Student: The target is a GPP34 family phosphoprotein from Eubacteriales, possibly just one domain of it: MAKELSMTEKYALLMLYGGGNRTDFMACQSTAGIVLGGLFELLQSKHIFVGRGNKLMTDRKTGSVNEWQATLYDNICGHSAKSIQGWLEYYCFSATYKSIRPVVDDVLNTLAHKGYISIRWRRGLFRKKRSVAINTAQSASIIDGFVTGVQDGQDNDEIIFCAEMLLLADVFKSYFPMGKRWAIKSTLNDYKHSSMWKMMEPYADAVRSFNYQNTVYTGASQ

The starting binder is a nanobody of 120 residues: QVQLQESGGGLVQAGGSLRLSCAASGSNASIYAMGWYRQAPGKEREFVAGISTSGSTAYADSVKGRFTISRDNDTVYLQMNSLKPEDTAVYYCAAVGRRNAKSFGTFYYWGQGTQVTVSS

Predicted structure:
């Protein structure tokens, strides 16, 4: 029996489907949706909150997190406090992407446990390689619901989040032909007034403008 | 209501150039992008090029590198170079608004069309 997917899990599934079965989340633009979605869902579930200095805090009294959030939550609990921008820089503006990989693995493993994907490990020349296959029958309602929601222009936080993050990752083109895509981008760009996306938009803009070759870990603290 | 007036179509030999124009008038405040579609006889209308109010452009693969879309206020231009016989079609100006204030769903306004014929 299939279990309900969160917004971040849906984003990851849409990335895997649209970007091909071998999407590895090795670019700032592709990992940003995992980080931002994960942080905002932890805020919504009250496992974390914004404290002094706009830093993300936890009181550790809220119940267990979902499996797909486990590493992200543990990292927030185990590091010195950071703002949302600070976590974005830590995970996405890193030259190595070393810290984000376990967070991505949690999301992919839960998709596999829920039956949306299968993961196979193969021996590579220097390390194990992950191969992902999407269960298209299981995933069809999620994919069709996203496509329909975008075509209808639904005022839905999940639809807007997934569309905007897929545009950022250059995967949105896999879902819509050019004739629809240019028009959707134009009206979506004007319409982004949902309270959730409005809060996320500055961070997505920081990712869009990021040039890590010139940044030298200074971040976008302005 | 938005009105769109196309001009610049005509007959040209393969390899030649044409410049299409589309002037928008009326309730322009709700227009977020303008562009061009084309329709050859017996075929469905297909996207050619578009430009948003922010200046972002998009092109169909079949015209990329040959066609350039640009905007000057409420007028949109399509410069068509290296024309091929398969570019022969009626070219329609399109303007994109929102279906309603509570969604980002698209709504199209269309011009009357202008014929482009490319002889071999």
């Amino acid at each position: 029996m299939a279990k309900e997917l969160s917004m971040t899990e849906k984003y990851a599934l849409l990335m895997l489907y649209g970007g091909g079965n071998r999407t590895d989340f090795m670019a700032c633009q592709s990992t940003a949706g995992i980080v931002l979605g994960g942080l905002f869902e932890l805020l919504q579930s009250k496992h974390i909150f914004v404290g002094r200095g706009n830093k993300l805090m936890t009181d550790r009294k809220t119940g267990s997190v979902n499996e797909w959030q486990a590493t992200l939550y543990d990292n927030i609990c185990g590091h010195s406090a950071k703002s949302i921008q600070g976590w974005l820089e830590y995970y996405c503006f890193s030259a190595t992407y070393k810290s984000i990989r376990p967070v991505v693995d949690d999301v992919l493993n839960t998709l596999a446990h829920k039956g949306y994907i299968s993961i196979r490990w193969r021996r590579g020349l220097f390390r194990k390689k992950r191969s992902v296959a999407i269960n298209t029958a299981q995933s069809a309602s999620i994919i069709d619901g996203f496509v329909t929601g975008v075509q209808d222009g639904q005022d839905n936080d999940e639809i807007i989040f997934c569309a905007e993050m897929l545009l950022l990752a250059d995967v949105f083109k896999s879902y819509f032909p050019m004739g629809k895509r240019w028009a959707i981008k134009s009206t979506l760009n004007d319409y982004k007034h949902s309270s959730m996306w409005k809060m996320m938009e500055p961070y997505a803009d920081a990712v869009r403008s990021f040039n890590y070759q010139n940044t030298v870990y200074t971040g976008a603290s302005q | 209501q938005v009105q769109l007036q196309e001009s610049g179509g005509g007959l040209v030999q393969a390899g030649g150039s044409l410049r299409l124009s589309c002037a928008a008038s009326g309730s322009n405040a709700s227009i977020y992008a303008m562009g061009w579609y084309r329709q050859a006889p017996g075929k469905e209308r297909e996207f050619v090029a578009g430009i948003s109010t922010s200046g972002s452009t998009a092109y169909a693969d079949s015209v990329k590198g040959r066609f350039t879309i640009s905007r000057d206020n409420d007028t949109v231009y399509l410069q068509m170079n290296s024309l091929k016989p398969e570019d022969t079609a009626v070219y329609y100006c399109a303007a994109v608004g929102r279906r309603n204030a509570k969604s980002f769903g698209t709504f199209y306004y269309w011009g009357q069309g202008t014929q482009v014929t490319v002889s071999s």

With each chain numbered sequentially, rather than by an antibody scheme, how does this design sit?

Tutor: Structures and outcomes here are all computed, so a prediction decides each comparison and nothing is measured. The nanobody lies against a mostly helical surface. Its A33 in CDR1, framework Y37 and F47, A58 in CDR2 and V96 in CDR3 gather around the target's W182. Further along CDR3, R98 forms a salt bridge with target D190, while F104 nestles among target V150, G153, I160, T187, L188 and Y191. Each trial is made from the best design so far, the incumbent, and compared with it.

Student: What happens with S103N in the binder's CDR3?

Tutor: Predicted binding is much weaker. The serine only grazes target D152, G153 and Y191, yet with asparagine the nanobody cannot be placed reliably. A longer side chain may fit poorly this close to the target's backbone, though that is an inference. The starting design remains the incumbent.

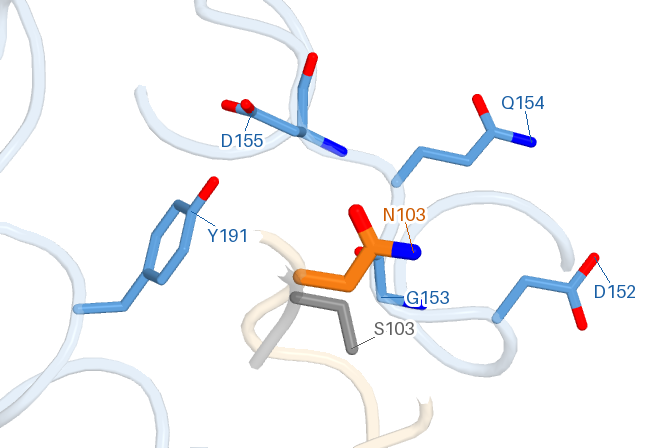
S103N is shown with the old side chain in gray, the new one in orange, and target D152, G153, Q154, D155 and Y191 in blue. Each close-up shows one of several predicted models, with close polar atoms joined by dashes; the text follows the consensus of the predictions, so the two can differ.

Student: How about I51L in CDR2 together with G105S in CDR3?

Tutor: The modelled interface deteriorates sharply, and neither replacement is kept. Binder I51 has marginal contact with target W182, as G105 does with target D152 and G153. The variant has no dependable pose to inspect, and the loss could come from either change or both.

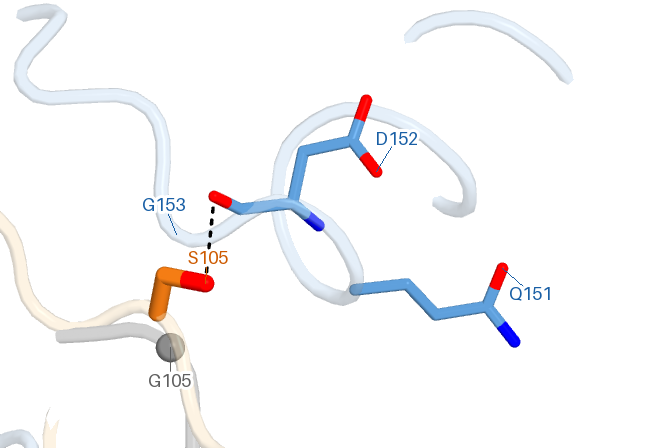
G105S is shown beside target Q151, D152 and G153.

Student: What does S103H do?

Tutor: Predicted affinity falls steeply, so serine stays. Its light contacts with target D152, G153 and Y191 give way to an uncertain placement of the whole binder. Histidine and asparagine can both form hydrogen bonds but are larger than serine, which suggests that room is limited here.

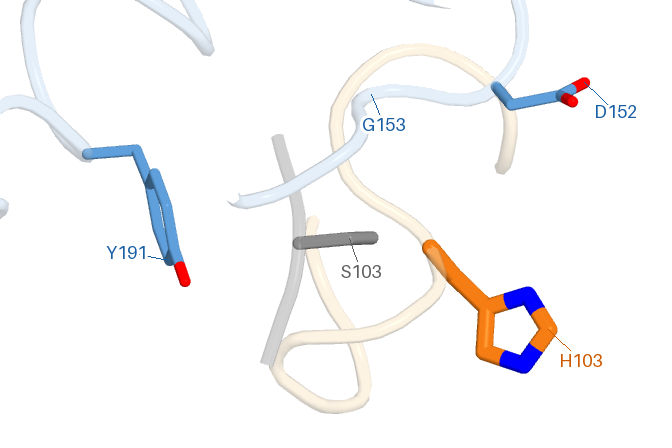
S103H is laid onto the earlier design's pose, near target D152, G153 and Y191.

Student: And R99G, also in CDR3?

Tutor: It is expected to reduce affinity greatly and is dropped. The arginine merely brushes target Q151 and D152, so its contacts hardly explain why the variant lacks a convincing pose. Losing a positive charge near the aspartate could matter, as could the flexibility that glycine adds to a loop.

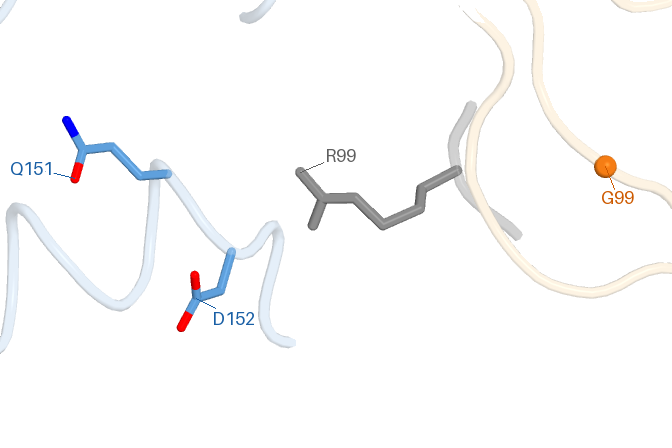
R99G is overlaid on the earlier pose, with target Q151 and D152.

Student: What comes of V96H, at the base of CDR3?

Tutor: Predicted binding is weaker, and the incumbent stands. Valine rests against target W182 and A183, whereas the histidine variant has no trustworthy placement. An aliphatic side chain probably suits this nonpolar patch better than a polar ring does.

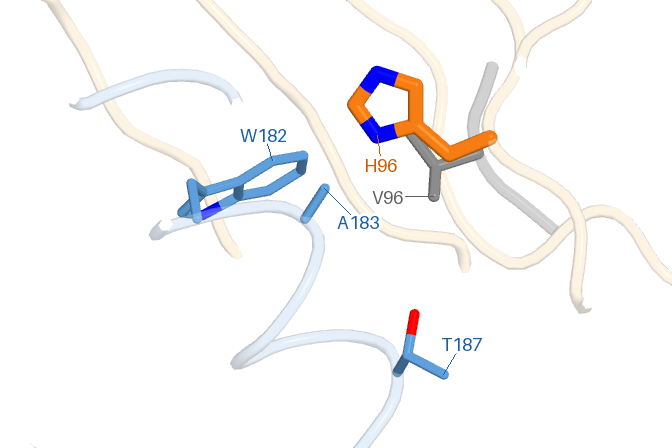
V96H appears with target W182, A183 and T187.

Student: How does R98G fare?

Tutor: The modelled interface deteriorates severely, so R98 is retained. This CDR3 arginine lies along target T187 and pairs its charge with target D190. Glycine can supply neither interaction, and no clear binding arrangement emerges. The missing salt bridge is a plausible cause, perhaps along with a looser loop.

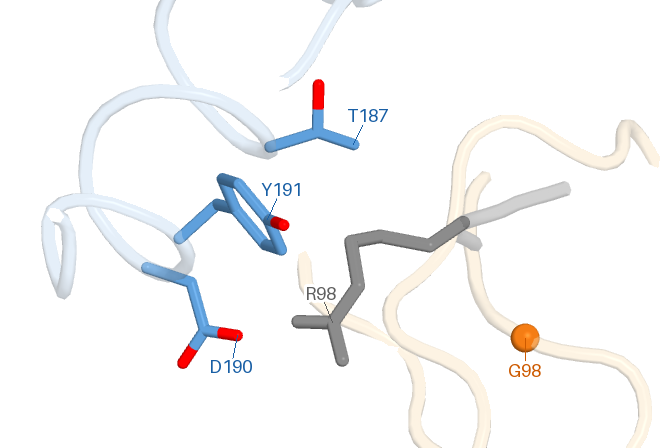
R98G is placed on the earlier pose beside target T187, D190 and Y191.

Student: What about T106P, further along CDR3?

Tutor: Predicted affinity rises, and this variant becomes the incumbent. Threonine touches target A183, I184 and T187, and proline keeps the first two. Meanwhile binder S103 gains hydrogen bonds to the backbone of target D152 and G153, and binder F104 reaches target Q154. Because proline restricts the backbone, it may help by shaping the loop so that its neighbors meet the target better.

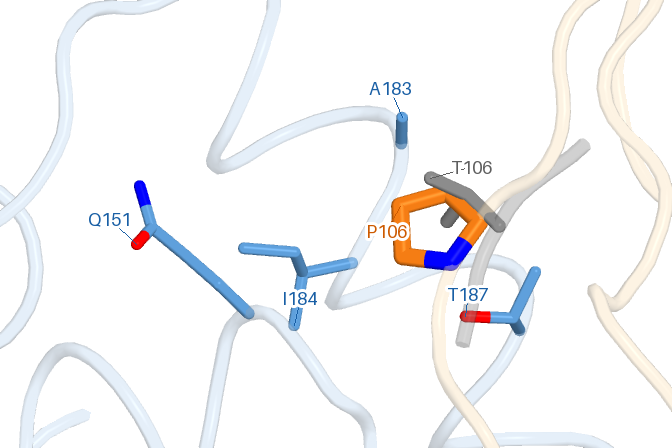
T106P is shown among target Q151, A183, I184 and T187.

Student: On that design, what do I51Y and A101F do together?

Tutor: They make predicted binding far weaker, and both are discarded. In the incumbent, I51 in CDR2 only skims target W182, and A101 in CDR3 does the same with target Y191. Either aromatic ring might crowd its surroundings, but with no reliable pose and two simultaneous changes, the cause stays open.

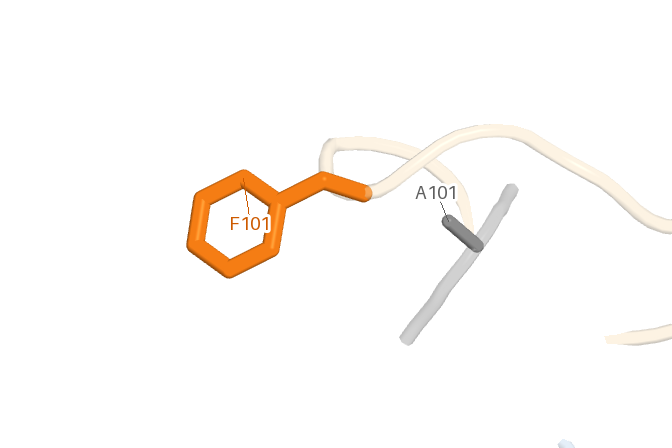
A101F is laid onto the earlier pose, with no target residue close enough to be drawn.

Student: What is the effect of G105A?

Tutor: The modelled interface improves, so A105 joins P106 in the incumbent. Glycine makes only glancing contact with target Q151, D152, G153 and T187, while alanine settles against D152. Its methyl group may fill a small gap and steady the loop. Glycine is evidently dispensable in this design, which the earlier trial pairing G105S with I51L could not reveal.

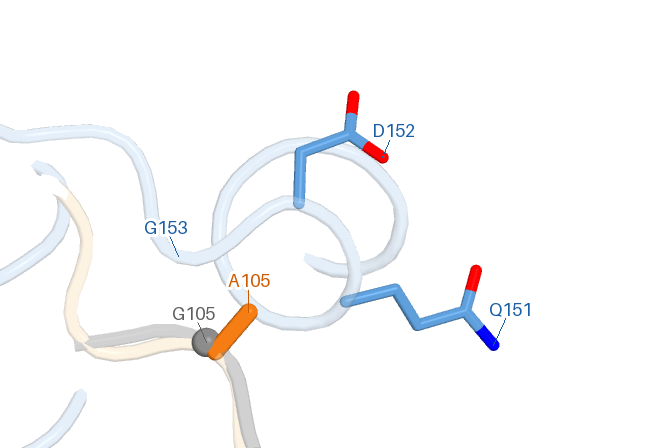
G105A appears next to target Q151, D152 and G153.

Student: And M34L in CDR1 with Y108Q in CDR3?

Tutor: Predicted affinity is essentially unchanged, and the incumbent stays. Leucine, like methionine, scarcely reaches target W182, and glutamine takes over the tyrosine's contact with target A183. The similar contacts fit the similar outcome.

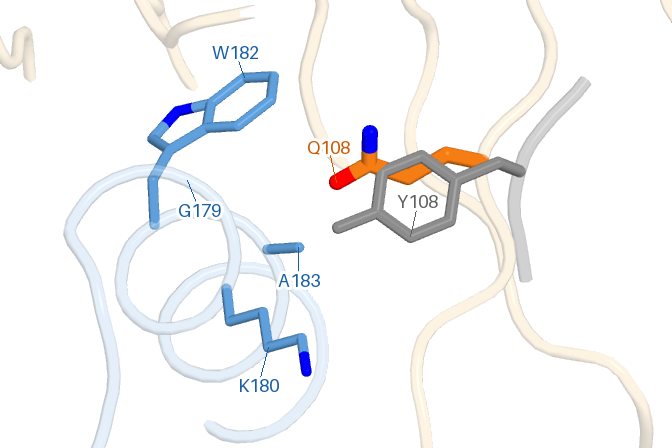
Y108Q is shown with target G179, K180, W182 and A183.

Student: What follows from Y32A in CDR1 with A101P in CDR3?

Tutor: The pair is expected to enhance affinity, and both are carried forward. Alanine at 32 still meets target S186, T187 and D190 despite losing the ring. Position 101 gives up a backbone hydrogen bond to target H193, and the proline just grazes target Y191. Binder R98 also regains its salt bridge with target D190, which the previous incumbent lacks. A smaller residue at 32 may make room for that pairing, or proline may brace the loop, but this trial cannot apportion the credit.

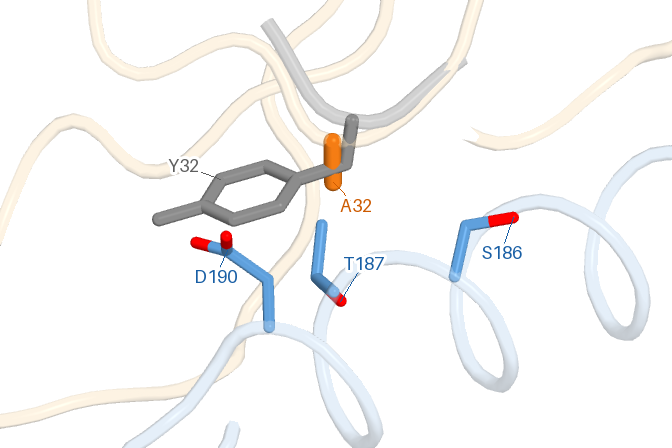
Y32A is shown against target S186, T187 and D190.

Student: How does F104L in CDR3 compare?

Tutor: Predicted affinity falls a long way, so phenylalanine stays. It contacts target V150, G153, Q154, I160, I184, L188 and Y191, while its backbone forms hydrogen bonds with target G153 and T187. Leucine retains only the packing with G153 and Y191. Farther off, binder A32 loses target T187 and D190, and binder Y37 loses its hydrogen bond to the backbone of target G179. The aromatic ring appears to fill a largely hydrophobic pocket and anchor the wider interface in a way the smaller leucine cannot.

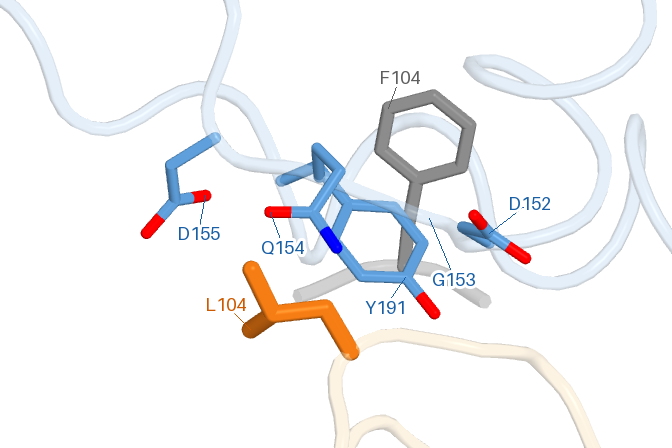
F104L is shown with the old binder laid onto the new pose, near target D152, G153, Q154, D155 and Y191.

Student: What about two replacements in CDR3, V96L and A105L?

Tutor: The modelled interface deteriorates, and neither is adopted. The leucines keep the same target partners, W182 and A183 for position 96 and D152 for 105. Binder P106 gains contact with target T187, but binder S103 and Y108 lose their hydrogen bonds to the backbone of target D152 and G179, respectively. Extra bulk at either site may nudge the loop out of position.

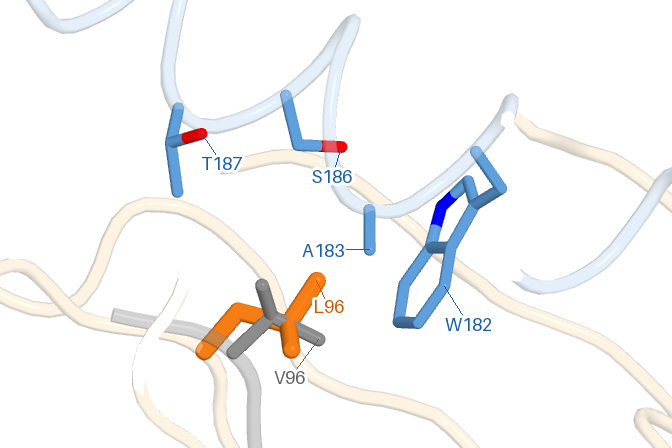
V96L appears beside target W182, A183, S186 and T187.

Student: What does A32G do in CDR1?

Tutor: Predicted binding is about the same, so alanine remains. Its contacts with target S186, T187 and D190 shrink to a faint touch on S186 with glycine. New hydrogen bonds, from the backbone of binder A33 to target S186 and from binder Y37 to target W182, may compensate.

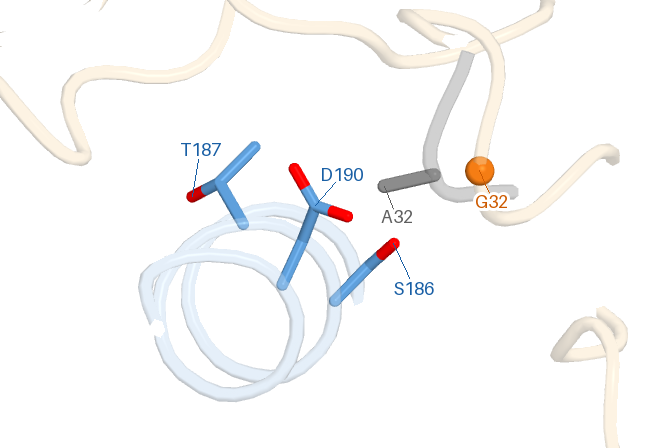
A32G is shown near target S186, T187 and D190.

Student: And G50E in CDR2?

Tutor: It is expected to reduce affinity drastically and is set aside. Glycine sits just within reach of target W182, and the glutamate variant has no credible pose. A long, charged side chain probably intrudes on the nonpolar cluster around that tryptophan, though size and charge cannot be separated here.

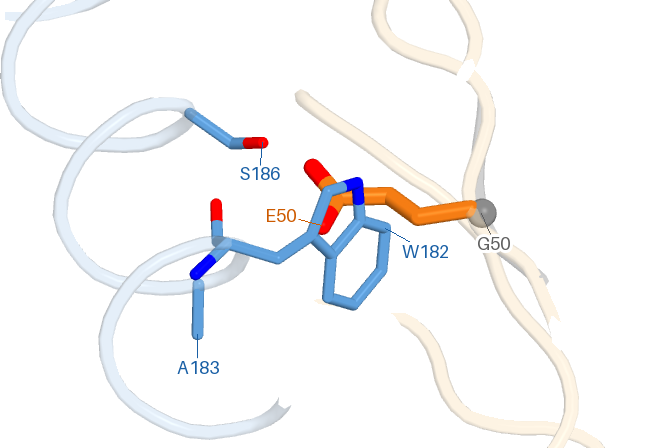
G50E is overlaid on the earlier pose, with target W182, A183 and S186.

Student: How does A58F, also in CDR2, turn out?

Tutor: Predicted affinity holds roughly level, leaving the incumbent in place. Phenylalanine keeps alanine's contact with target W182 and adds target M178 and K185. Binder Y37 gains a hydrogen bond to W182 but stops packing against target G179, and binder F104 loses target I184. The gains and losses seem to cancel.

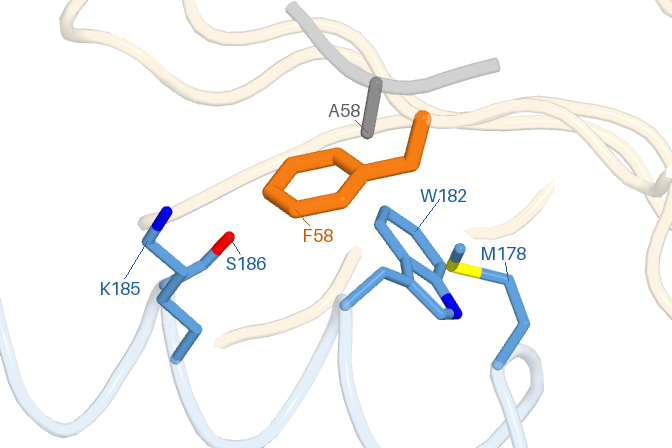
A58F is shown among target M178, W182, K185 and S186.

Student: What happens with Y108L in CDR3?

Tutor: There is little change in predicted binding, and tyrosine is kept. It forms a hydrogen bond to the backbone of target G179 and leans on target A183, whereas leucine makes no consistent contact. Together with the trial containing Y108Q, this suggests that the tyrosine contributes little.

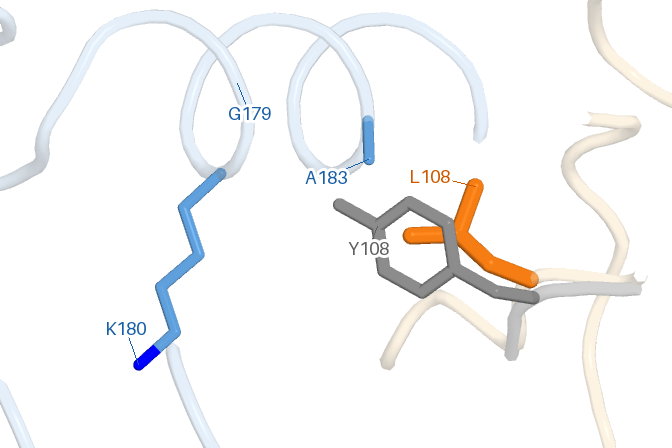
Y108L appears with target G179, K180 and A183.

Student: Which design is best overall?

Tutor: It is the one carrying Y32A, A101P, G105A and T106P. Its interface is confidently modelled, and its predicted binding is much stronger than the starting design's. Its sequence is: QVQLQESGGGLVQAGGSLRLSCAASGSNASIAAMGWYRQAPGKEREFVAGISTSGSTAYADSVKGRFTISRDNDTVYLQMNSLKPEDTAVYYCAAVGRRNPKSFAPFYYWGQGTQVTVSS

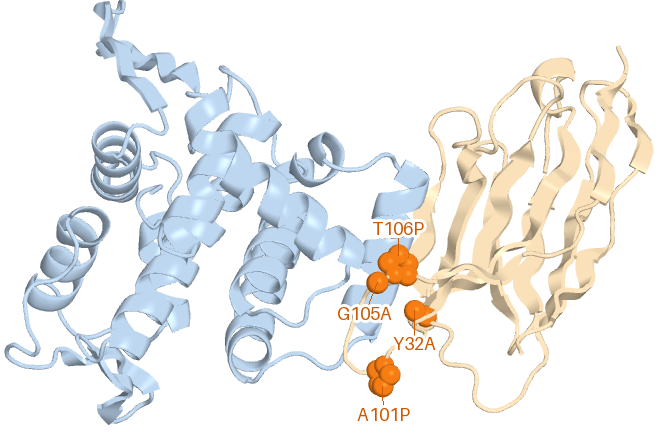
The whole final complex shows the target in pale blue and the binder in pale orange, with side chains that differ from the start as orange spheres.

Student: So what does this target want from a binder?

Tutor: The predictions favor phenylalanine at binder position 104, in the pocket lined by target V150, I160, I184, L188 and Y191, and arginine at 98 opposite target D190. Around these they favor a CDR3 with arginine at 99, a small serine at 103 bonding to the target's backbone, alanine at 105 and proline at 106. Alanine at 32 and proline at 101 are supported as a pair.

Target W182 is best served by compact, nonpolar neighbors, with valine at binder position 96 and glycine at 50. Binder A33, Y37 and F47 also line that patch, although no trial tests them. Positions 58 and 108 look more tolerant.

The predictions argue against glycine at 98 or 99, larger residues at 103, leucine at 104, and histidine at 96 or glutamate at 50. They also disfavor I51L with G105S, I51Y with A101F, and V96L with A105L, without showing which member of each pair is responsible.